Biochemist: The target is a DUF676 domain-containing protein from Bacillota.

Target sequence: MKKKVVLVHGYFKNEKDMFALKTKLEKANFEVHTVNLPLTFKKLKSTLPHFKKEVEKIIAESKAGEKINFVGHSTGGLLIRKFLAVTEDKDKIGRIVLIAAPNRGSRLAYFAKKYFRPLTAVFKTLASIGVENVKKLEMVAVSDFEIAAIAGNKSNLFLGRFLNKENDGRIRVKSVRIPGLKDFIVLPYGHKDIHFQEETADLVVEFLEFGSFNGVDKNEK

Starting minibinder: MDPFEKLDKVFYDSSSERGQIMRVFFRLLIQGDFDSSSSSSTEKKALKSLEKLMKKHFKKYNKEDN

This is the structural model for those sequences.
Amino acid sequence: MKKKVVLVHGYFKNEKDMFALKTKLEKANFEVHTVNLPLTFKKLKSTLPHFKKEVEKIIAESKAGEKINFVGHSTGGLLIRKFLAVTEDKDKIGRIVLIAAPNRGSRLAYFAKKYFRPLTAVFKTLASIGVENVKKLEMVAVSDFEIAAIAGNKSNLFLGRFLNKENDGRIRVKSVRIPGLKDFIVLPYGHKDIHFQEETADLVVEFLEFGSFNGVDKNEK
Amino acid sequence: MDPFEKLDKVFYDSSSERGQIMRVFFRLLIQGDFDSSSSSSTEKKALKSLEKLMKKHFKKYNKEDN
Repeated sequence: MKKKVVLVHGYFKNEKDMFALKTKLEKANFEVHTVNLPLTFKKLKSTLPHFKKEVEKIIAESKAGEKINFVGHSTGGLLIRKFLAVTEDKDKIGRIVLIAAPNRGSRLAYFAKKYFRPLTAVFKTLASIGVENVKKLEMVAVSDFEIAAIAGNKSNLFLGRFLNKENDGRIRVKSVRIPGLKDFIVLPYGHKDIHFQEETADLVVEFLEFGSFNGVDKNEK
Repeated sequence: MDPFEKLDKVFYDSSSERGQIMRVFFRLLIQGDFDSSSSSSTEKKALKSLEKLMKKHFKKYNKEDN
């Protein structure tokens, strides 16, 4: 019986942004579910009910004792964390990988909200990931779940020059790393590139199967 | 919908200097780069203004971070 995994895209994207990971996970014998979420014009809070409904459909199709795994890129990782805080189905939750998720918030989103209010009034998802809005999520008991995170450190996007510390061009490494993670790794990729990389996909598969990143380079599965 | 089409519809009449700076910021945020060799003089001026604003903002913020 194939292990189930839900893939959650970032803002300004759709489910297709997760298709490289989908292909790798299918080859590793996972049953892959992608979601297509309104992560451009809506607050993250407003998208949560849609995501819950999609997950509940998958749970309804699952056998007793079966667990559902999750992988999120960027804002999609934050949506998974918000879901974990409110789900009534905690016993159905498997392993989670967060890729370049702004767990401590985005400094660029905060800047946009402060100086470009009309922009964030239209693109409400961007406003939702600012440092002040995400602080509430930093106190969620991450250690209650098997969560790993992958951060990028190749600052290959123009605005990354204003982030002052190790970053992927949009999000600081320090924003991805939070207390309670079961595992954490930094890869030499940029924000828009990291979830397309074979190295990232190998780490995702390893963590979802074994609960750590430690076997990737040594195992053929 | 193309997010730049959405932005243009909302800010069509916002041809002000600040509107141009906001548009350059959004382009950099979404597309990641800005080739100055292919940009208009209006876009180049807006980029310089954006950089000044961001340097000032993040100079303060980065001090508090340390």

Structural biologist: All structures and binding outcomes here are computed predictions, not assay measurements.

Biochemist: What does L29Y do to the starting binder?

Structural biologist: Leu29, in helix 2, rests against target Leu108, Leu126 and Leu159, and its backbone hydrogen-bonds to Arg170. The mutation is predicted to be neutral. Tyrosine keeps those contacts and also touches target Tyr11 and Arg170, so a ring seems to fit without advantage. Only improvements carry forward, so the start remains our working design.

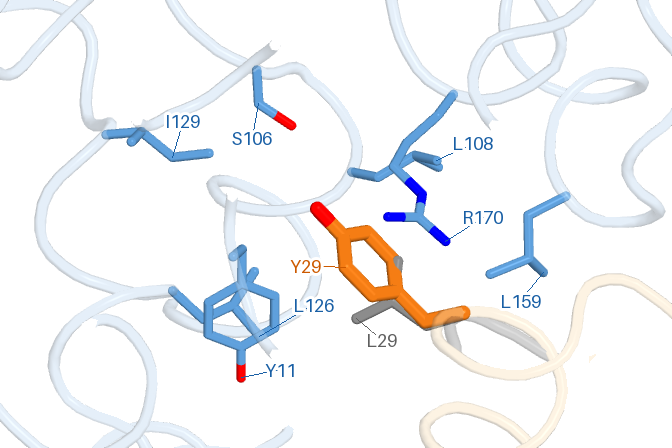
L29Y, with the old side chain gray, the new one orange and target residues blue, including Tyr11, Leu108 and Leu126. Each close-up shows one of several predicted models, with close polar atoms joined by dashes; the text counts only contacts that most of the models share.

Biochemist: What about F11Y with R18K?

Structural biologist: Loop residue Phe11 contacts target Pro118, while Arg18 in helix 2 grazes target Tyr115. This pair is predicted to be neutral. Both contacts persist, as seems reasonable for conservative substitutions.

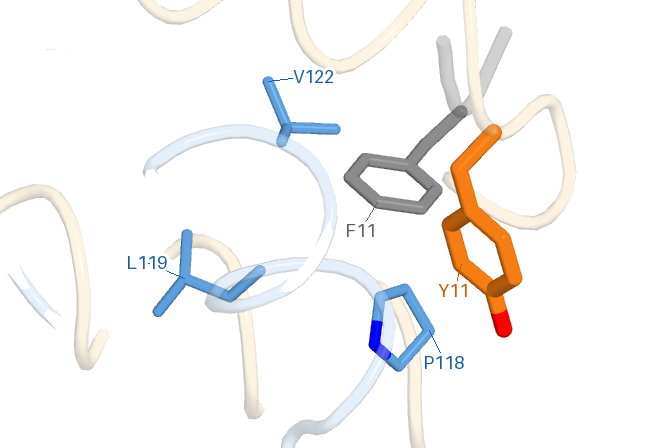
F11Y beside target Pro118, Leu119 and Val122.

Biochemist: And M22Q?

Structural biologist: Met22, in helix 2, lies against target Phe116, Pro118 and Leu119. The mutant is expected to be a stronger binder and becomes the working design. Glutamine still touches Phe116 and Pro118, and hydrogen-bonds to the Leu119 backbone. Its amide probably helps by satisfying a polar backbone group amid greasy side chains, although contacts also shift elsewhere.

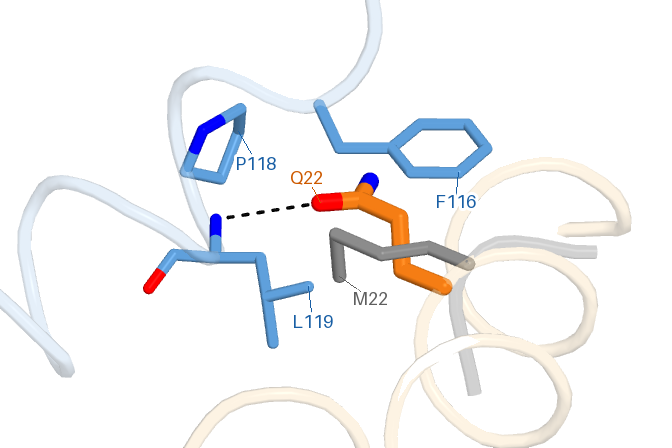
M22Q with target Phe116, Pro118 and Leu119.

Biochemist: How does N62G fare on that background?

Structural biologist: Asn62, in helix 3, hydrogen-bonds to target Arg107 and Arg172 and touches Asn164. Removing its side chain is predicted to be neutral. Glycine bonds to Arg172 through its backbone, and new contacts elsewhere, including a hydrogen bond from binder Tyr61 to target Lys114, may offset the losses.

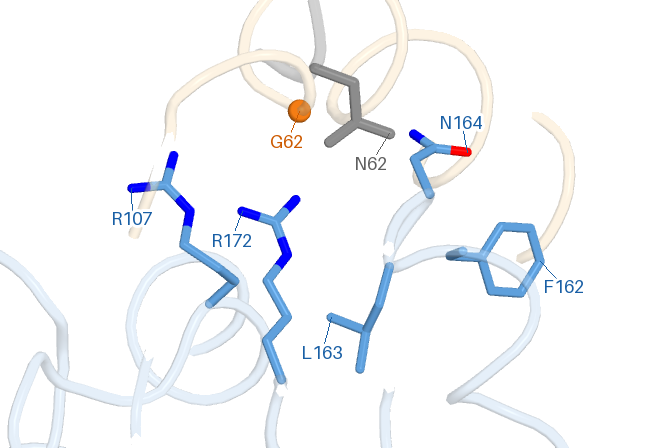
N62G near target Arg107, Asn164 and Arg172.

Biochemist: What happens with F26H?

Structural biologist: Phe26, in helix 2, sits among target Phe12, Leu119 and Phe123. Predicted binding is about the same. Histidine retains these neighbours and hydrogen-bonds to target Tyr11, perhaps making up for its less hydrophobic ring.

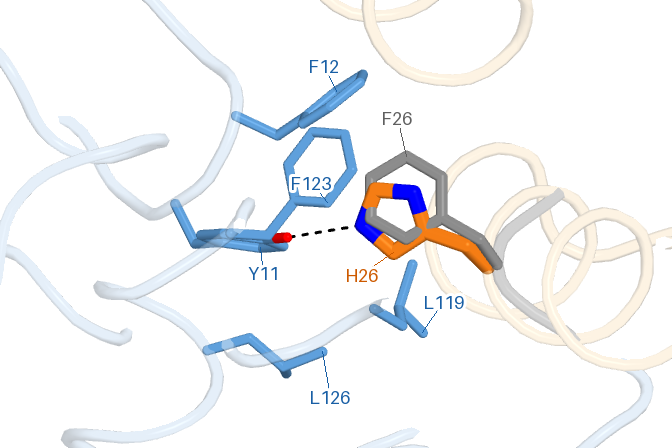
F26H among target Tyr11, Phe12, Leu119 and Phe123.

Biochemist: And L29I?

Structural biologist: In the working design, Leu29 touches target Leu108, Leu126, Leu159 and Arg170. This mutation is predicted to be deleterious. Isoleucine loses the packing against Leu126 and Arg170, and binder Ile30 loses its backbone bond to Arg170. Branching next to the backbone probably denies isoleucine the reach that leucine and tyrosine share.

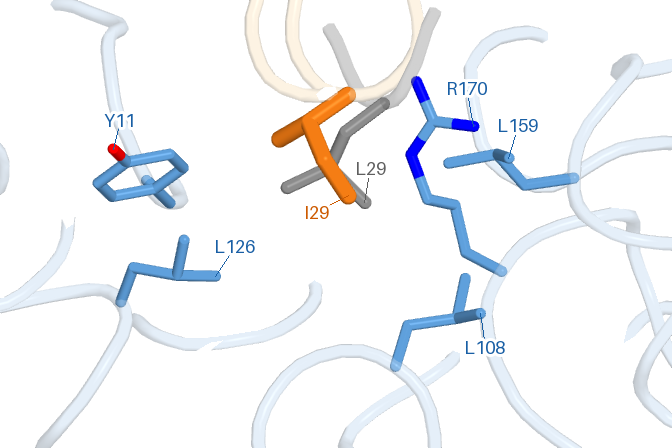
L29I with target Leu108, Leu126, Leu159 and Arg170.

Biochemist: What of F4Y together with E51M?

Structural biologist: Phe4, in helix 1, meets target Phe12, and Glu51, in helix 3, meets target Phe158. The combination is predicted to be neutral. Both contacts remain, and methionine adds target Phe162, apparently to little effect.

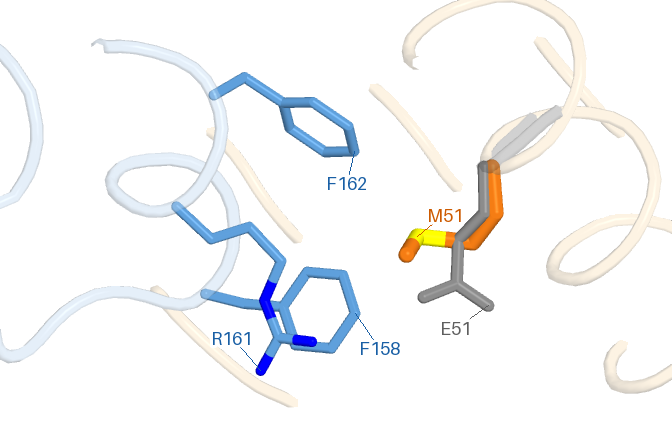
E51M beside target Phe158, Arg161 and Phe162.

Biochemist: How about K6A with D65K?

Structural biologist: Lys6, in helix 1, touches target Phe41 and Val122, while Asp65, in the binder's tail, forms salt bridges with target Arg172 and Lys174. Together the mutations are predicted to be neutral. Ala6 contacts target Phe41 and Phe123, and Lys65 finds no lasting partner. Either the bridges matter little or the alanine compensates.

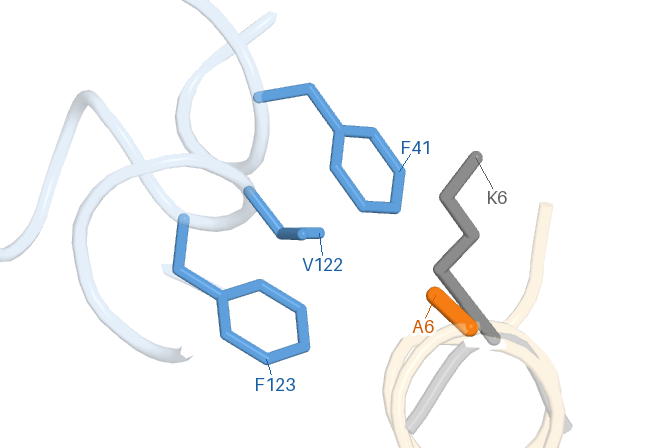
K6A near target Phe41, Val122 and Phe123.

Biochemist: And K55I?

Structural biologist: Lys55, in helix 3, only brushes target Phe162. The change is predicted to be neutral. Isoleucine makes equally scant contact, so the position is probably too peripheral for added hydrophobicity to count.

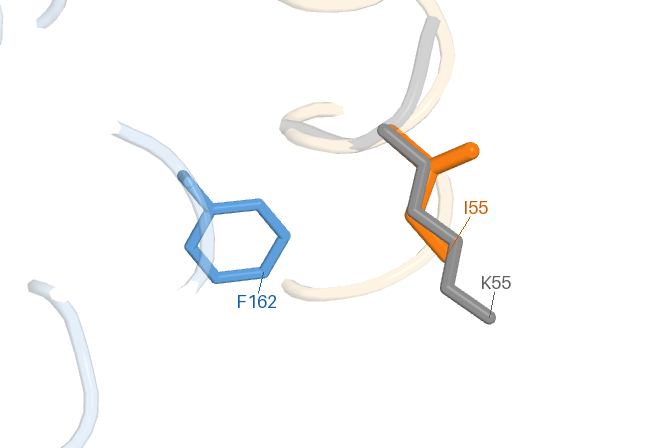
K55I with target Phe162.

Biochemist: What does E51Y do?

Structural biologist: Binder Glu51 leans on target Phe158, and with tyrosine there, no real change in binding is expected. The ring also reaches target Phe162, but that extra aromatic contact seems to add little.

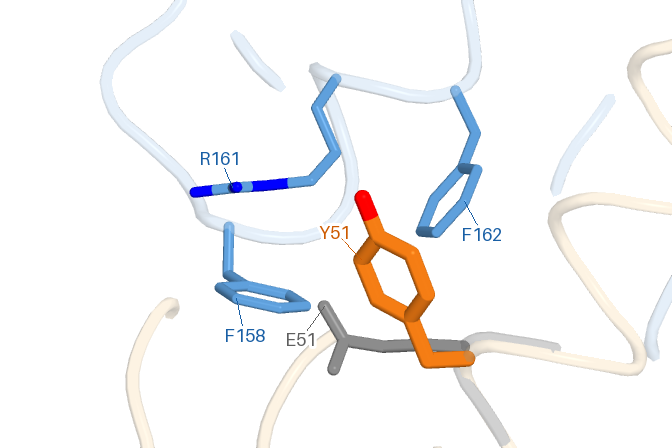
E51Y near target Phe158, Arg161 and Phe162.

Biochemist: And E51V?

Structural biologist: This replaces the same glutamate against target Phe158 and is also predicted to be neutral. Valine touches target Phe158 and Phe162, as methionine and tyrosine do. Such different shapes faring alike suggests a permissive position.

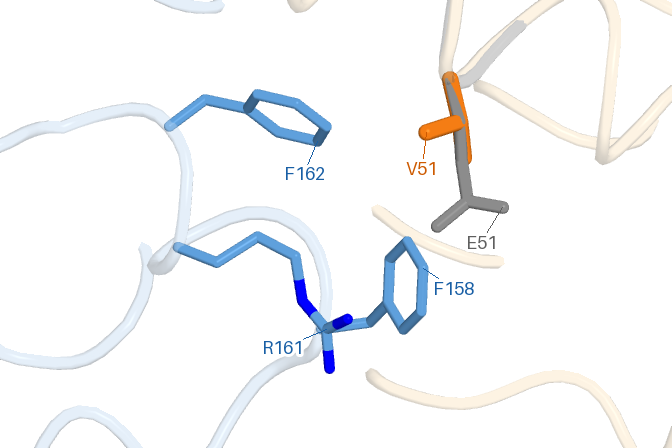
E51V alongside target Phe158, Arg161 and Phe162.

Biochemist: How does F26W fare?

Structural biologist: Binder Phe26 nestles among target Phe12, Leu119 and Phe123. The mutant is expected to be a weaker binder. Tryptophan keeps these contacts and adds target Tyr11, but binder Phe11, Leu29 and Leu53 lose packing against target Pro118, Arg170 and Phe116, respectively. Since histidine is tolerated, the bulkier double ring may be nudging the binder out of place.

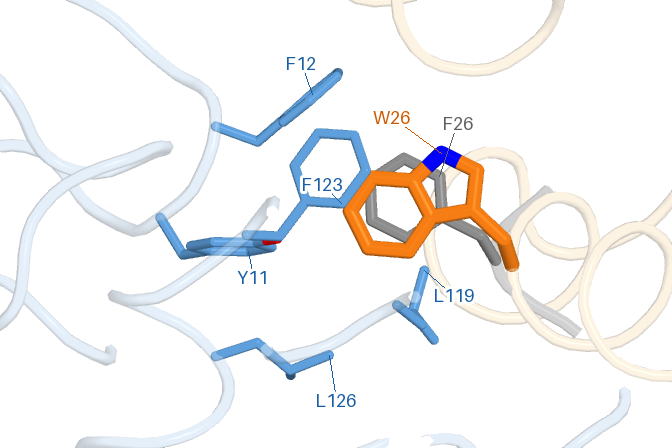
F26W among target Tyr11, Phe12, Leu119 and Phe123.

Biochemist: What about I30F with N62S?

Structural biologist: Ile30, in helix 2, touches target Tyr11 and Phe12, with backbone hydrogen bonds to Arg170 and Lys192. Binder Asn62 bonds to target Arg107 and Arg172. The pair is predicted to be deleterious. Phe30 loses Tyr11 and Lys192, while Ser62 merely skims target Asn164. The tolerance of glycine at 62 hints that the phenylalanine fits poorly, but neither mutation is tested alone.

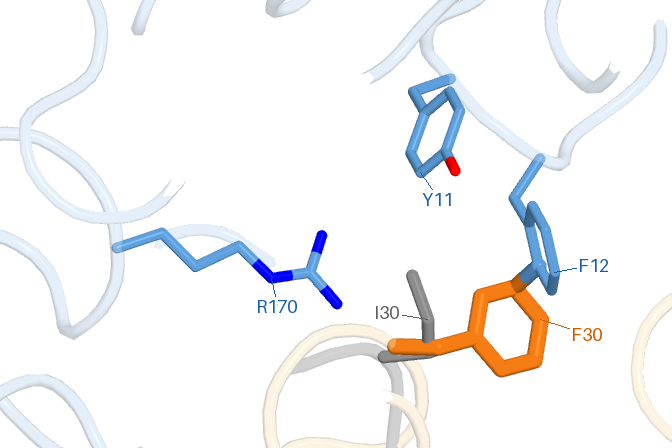
I30F with target Tyr11, Phe12 and Arg170.

Biochemist: And K6A with D65N?

Structural biologist: Binder Lys6 still contacts target Phe41 and Val122, and Asp65 pairs with target Arg172 and Lys174. This combination is predicted to be beneficial, and both mutations join M22Q in the working design. Ala6 meets target Phe41 and Phe123, while the backbones of binder Asn65 and Asn66 hydrogen-bond to target Arg107 and Arg172, respectively. The earlier K6A mutant differs only in having Lys65, so an uncharged amide may suit this basic patch better than a positive charge. The alanine's own contribution remains unknown.

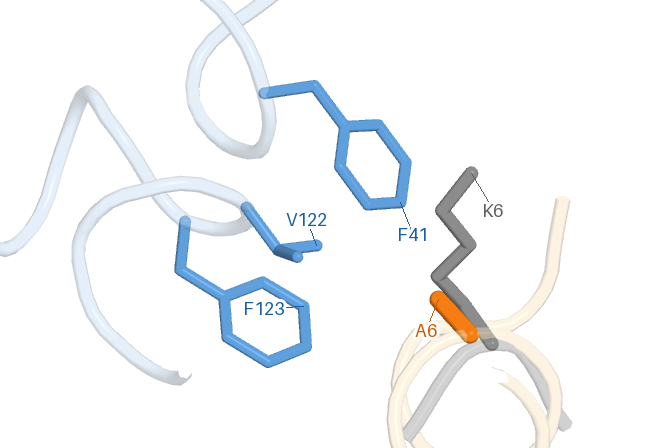
K6A beside target Phe41, Val122 and Phe123.

Biochemist: From there, what do L7Q and E51W do together?

Structural biologist: Leu7, in helix 1, lies against target Phe123, and binder Glu51 against target Phe158. A weaker binder is expected. Gln7 hardly reaches Phe123, whereas Trp51 spreads across target Phe158, Arg161 and Phe162. Binder Phe11 and Leu53 also lose contacts. Lost hydrophobic packing at 7, excess bulk at 51, or both could be responsible.

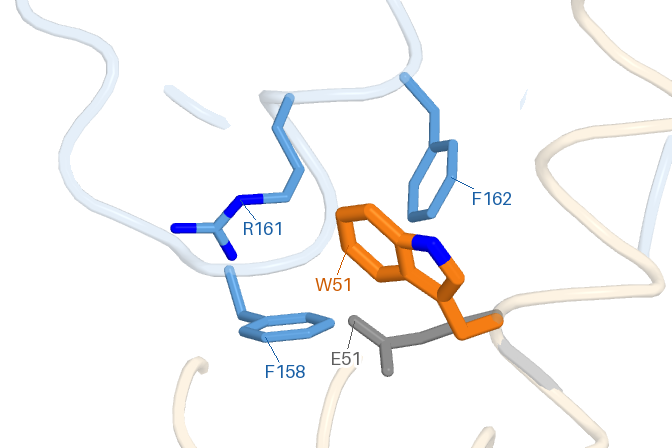
E51W with target Phe158, Arg161 and Phe162.

Biochemist: What about N65W?

Structural biologist: Binder Asn65 bonds through its backbone to target Arg107. Tryptophan here is predicted to be deleterious. It lies against Arg107 without that bond, and binder Asn62 loses its hydrogen bonds to target Arg107 and the Phe162 backbone. The large ring probably disrupts this polar network.

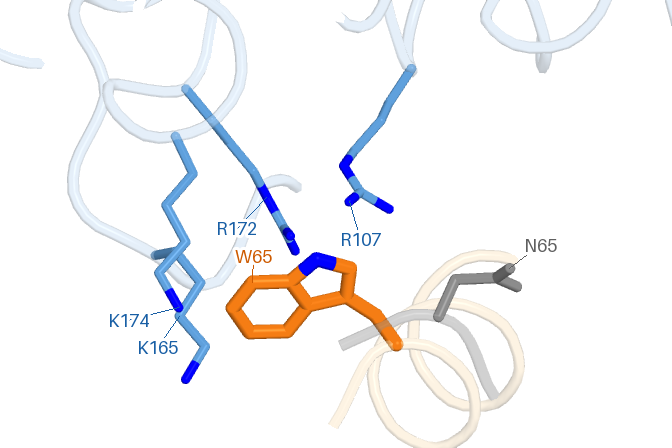
N65W near target Arg107, Lys165, Arg172 and Lys174.

Biochemist: And L29R?

Structural biologist: Binder Leu29 sits among target Leu108, Leu126 and Leu159, its backbone bonded to Arg170. The mutant is expected to be a far weaker binder. It cannot be placed reliably on the target, so its contacts are unknown. Burying a charge among leucines, near a target arginine, is the likely problem.

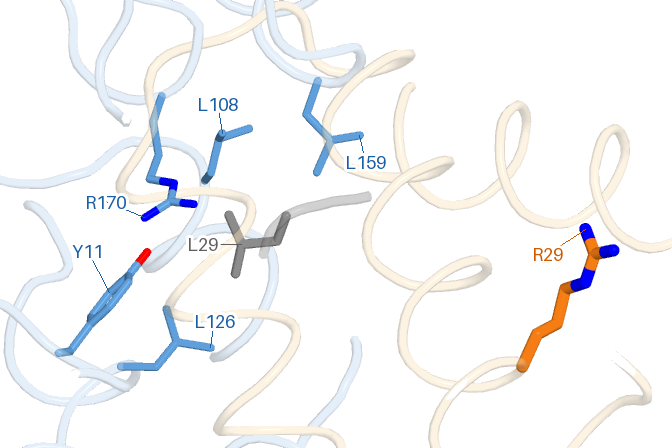
L29R overlaid on the working design's pose, with target Leu108, Leu126, Leu159 and Arg170.

Biochemist: Which design comes out best overall?

Structural biologist: The one carrying K6A, M22Q and D65N. It is expected to be a far stronger binder than the start, and its interface is confidently modelled.

Final sequence: MDPFEALDKVFYDSSSERGQIQRVFFRLLIQGDFDSSSSSSTEKKALKSLEKLMKKHFKKYNKENN

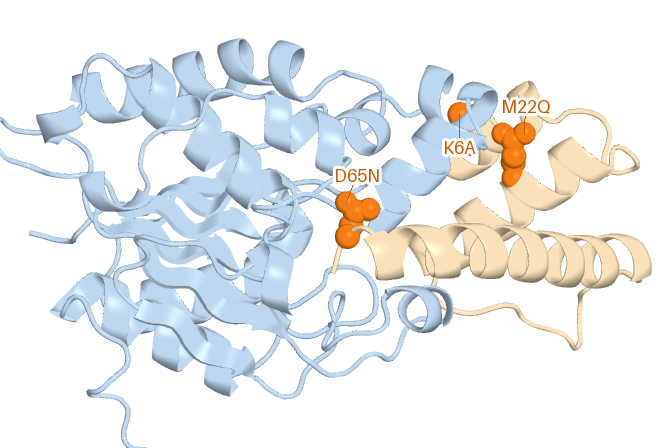
The final complex, with the target pale blue, the binder pale orange and the side chains changed by K6A, M22Q and D65N as orange spheres.

Biochemist: So what does this target want from a binder?

Structural biologist: The predictions favor a broad hydrophobic face secured by hydrogen bonds, many involving backbone. Helix 2 is central: binder Phe25, Phe26, Leu29 and Ile30 cover target leucines and phenylalanines. Position 29 needs an uncharged side chain that reaches target Leu126, such as leucine or tyrosine. Position 26 suits a single ring, and 22 suits glutamine, which can bond to the target's Leu119 backbone.

On the flanks, binder Ala6 and Leu7 meet target Phe123, while binder Leu53, Met54, His57 and Phe58 surround target Phe111, though no mutant probes that helix 3 cluster. Near target Arg107, the favored tail has asparagine at 65, in a design that also carries Ala6.

Extra hydrophobicity at binder positions 51 or 55 brings no predicted gain. The predictions argue against isoleucine and especially arginine at 29, tryptophan at 26 or 65, and the pairs I30F with N62S and L7Q with E51W.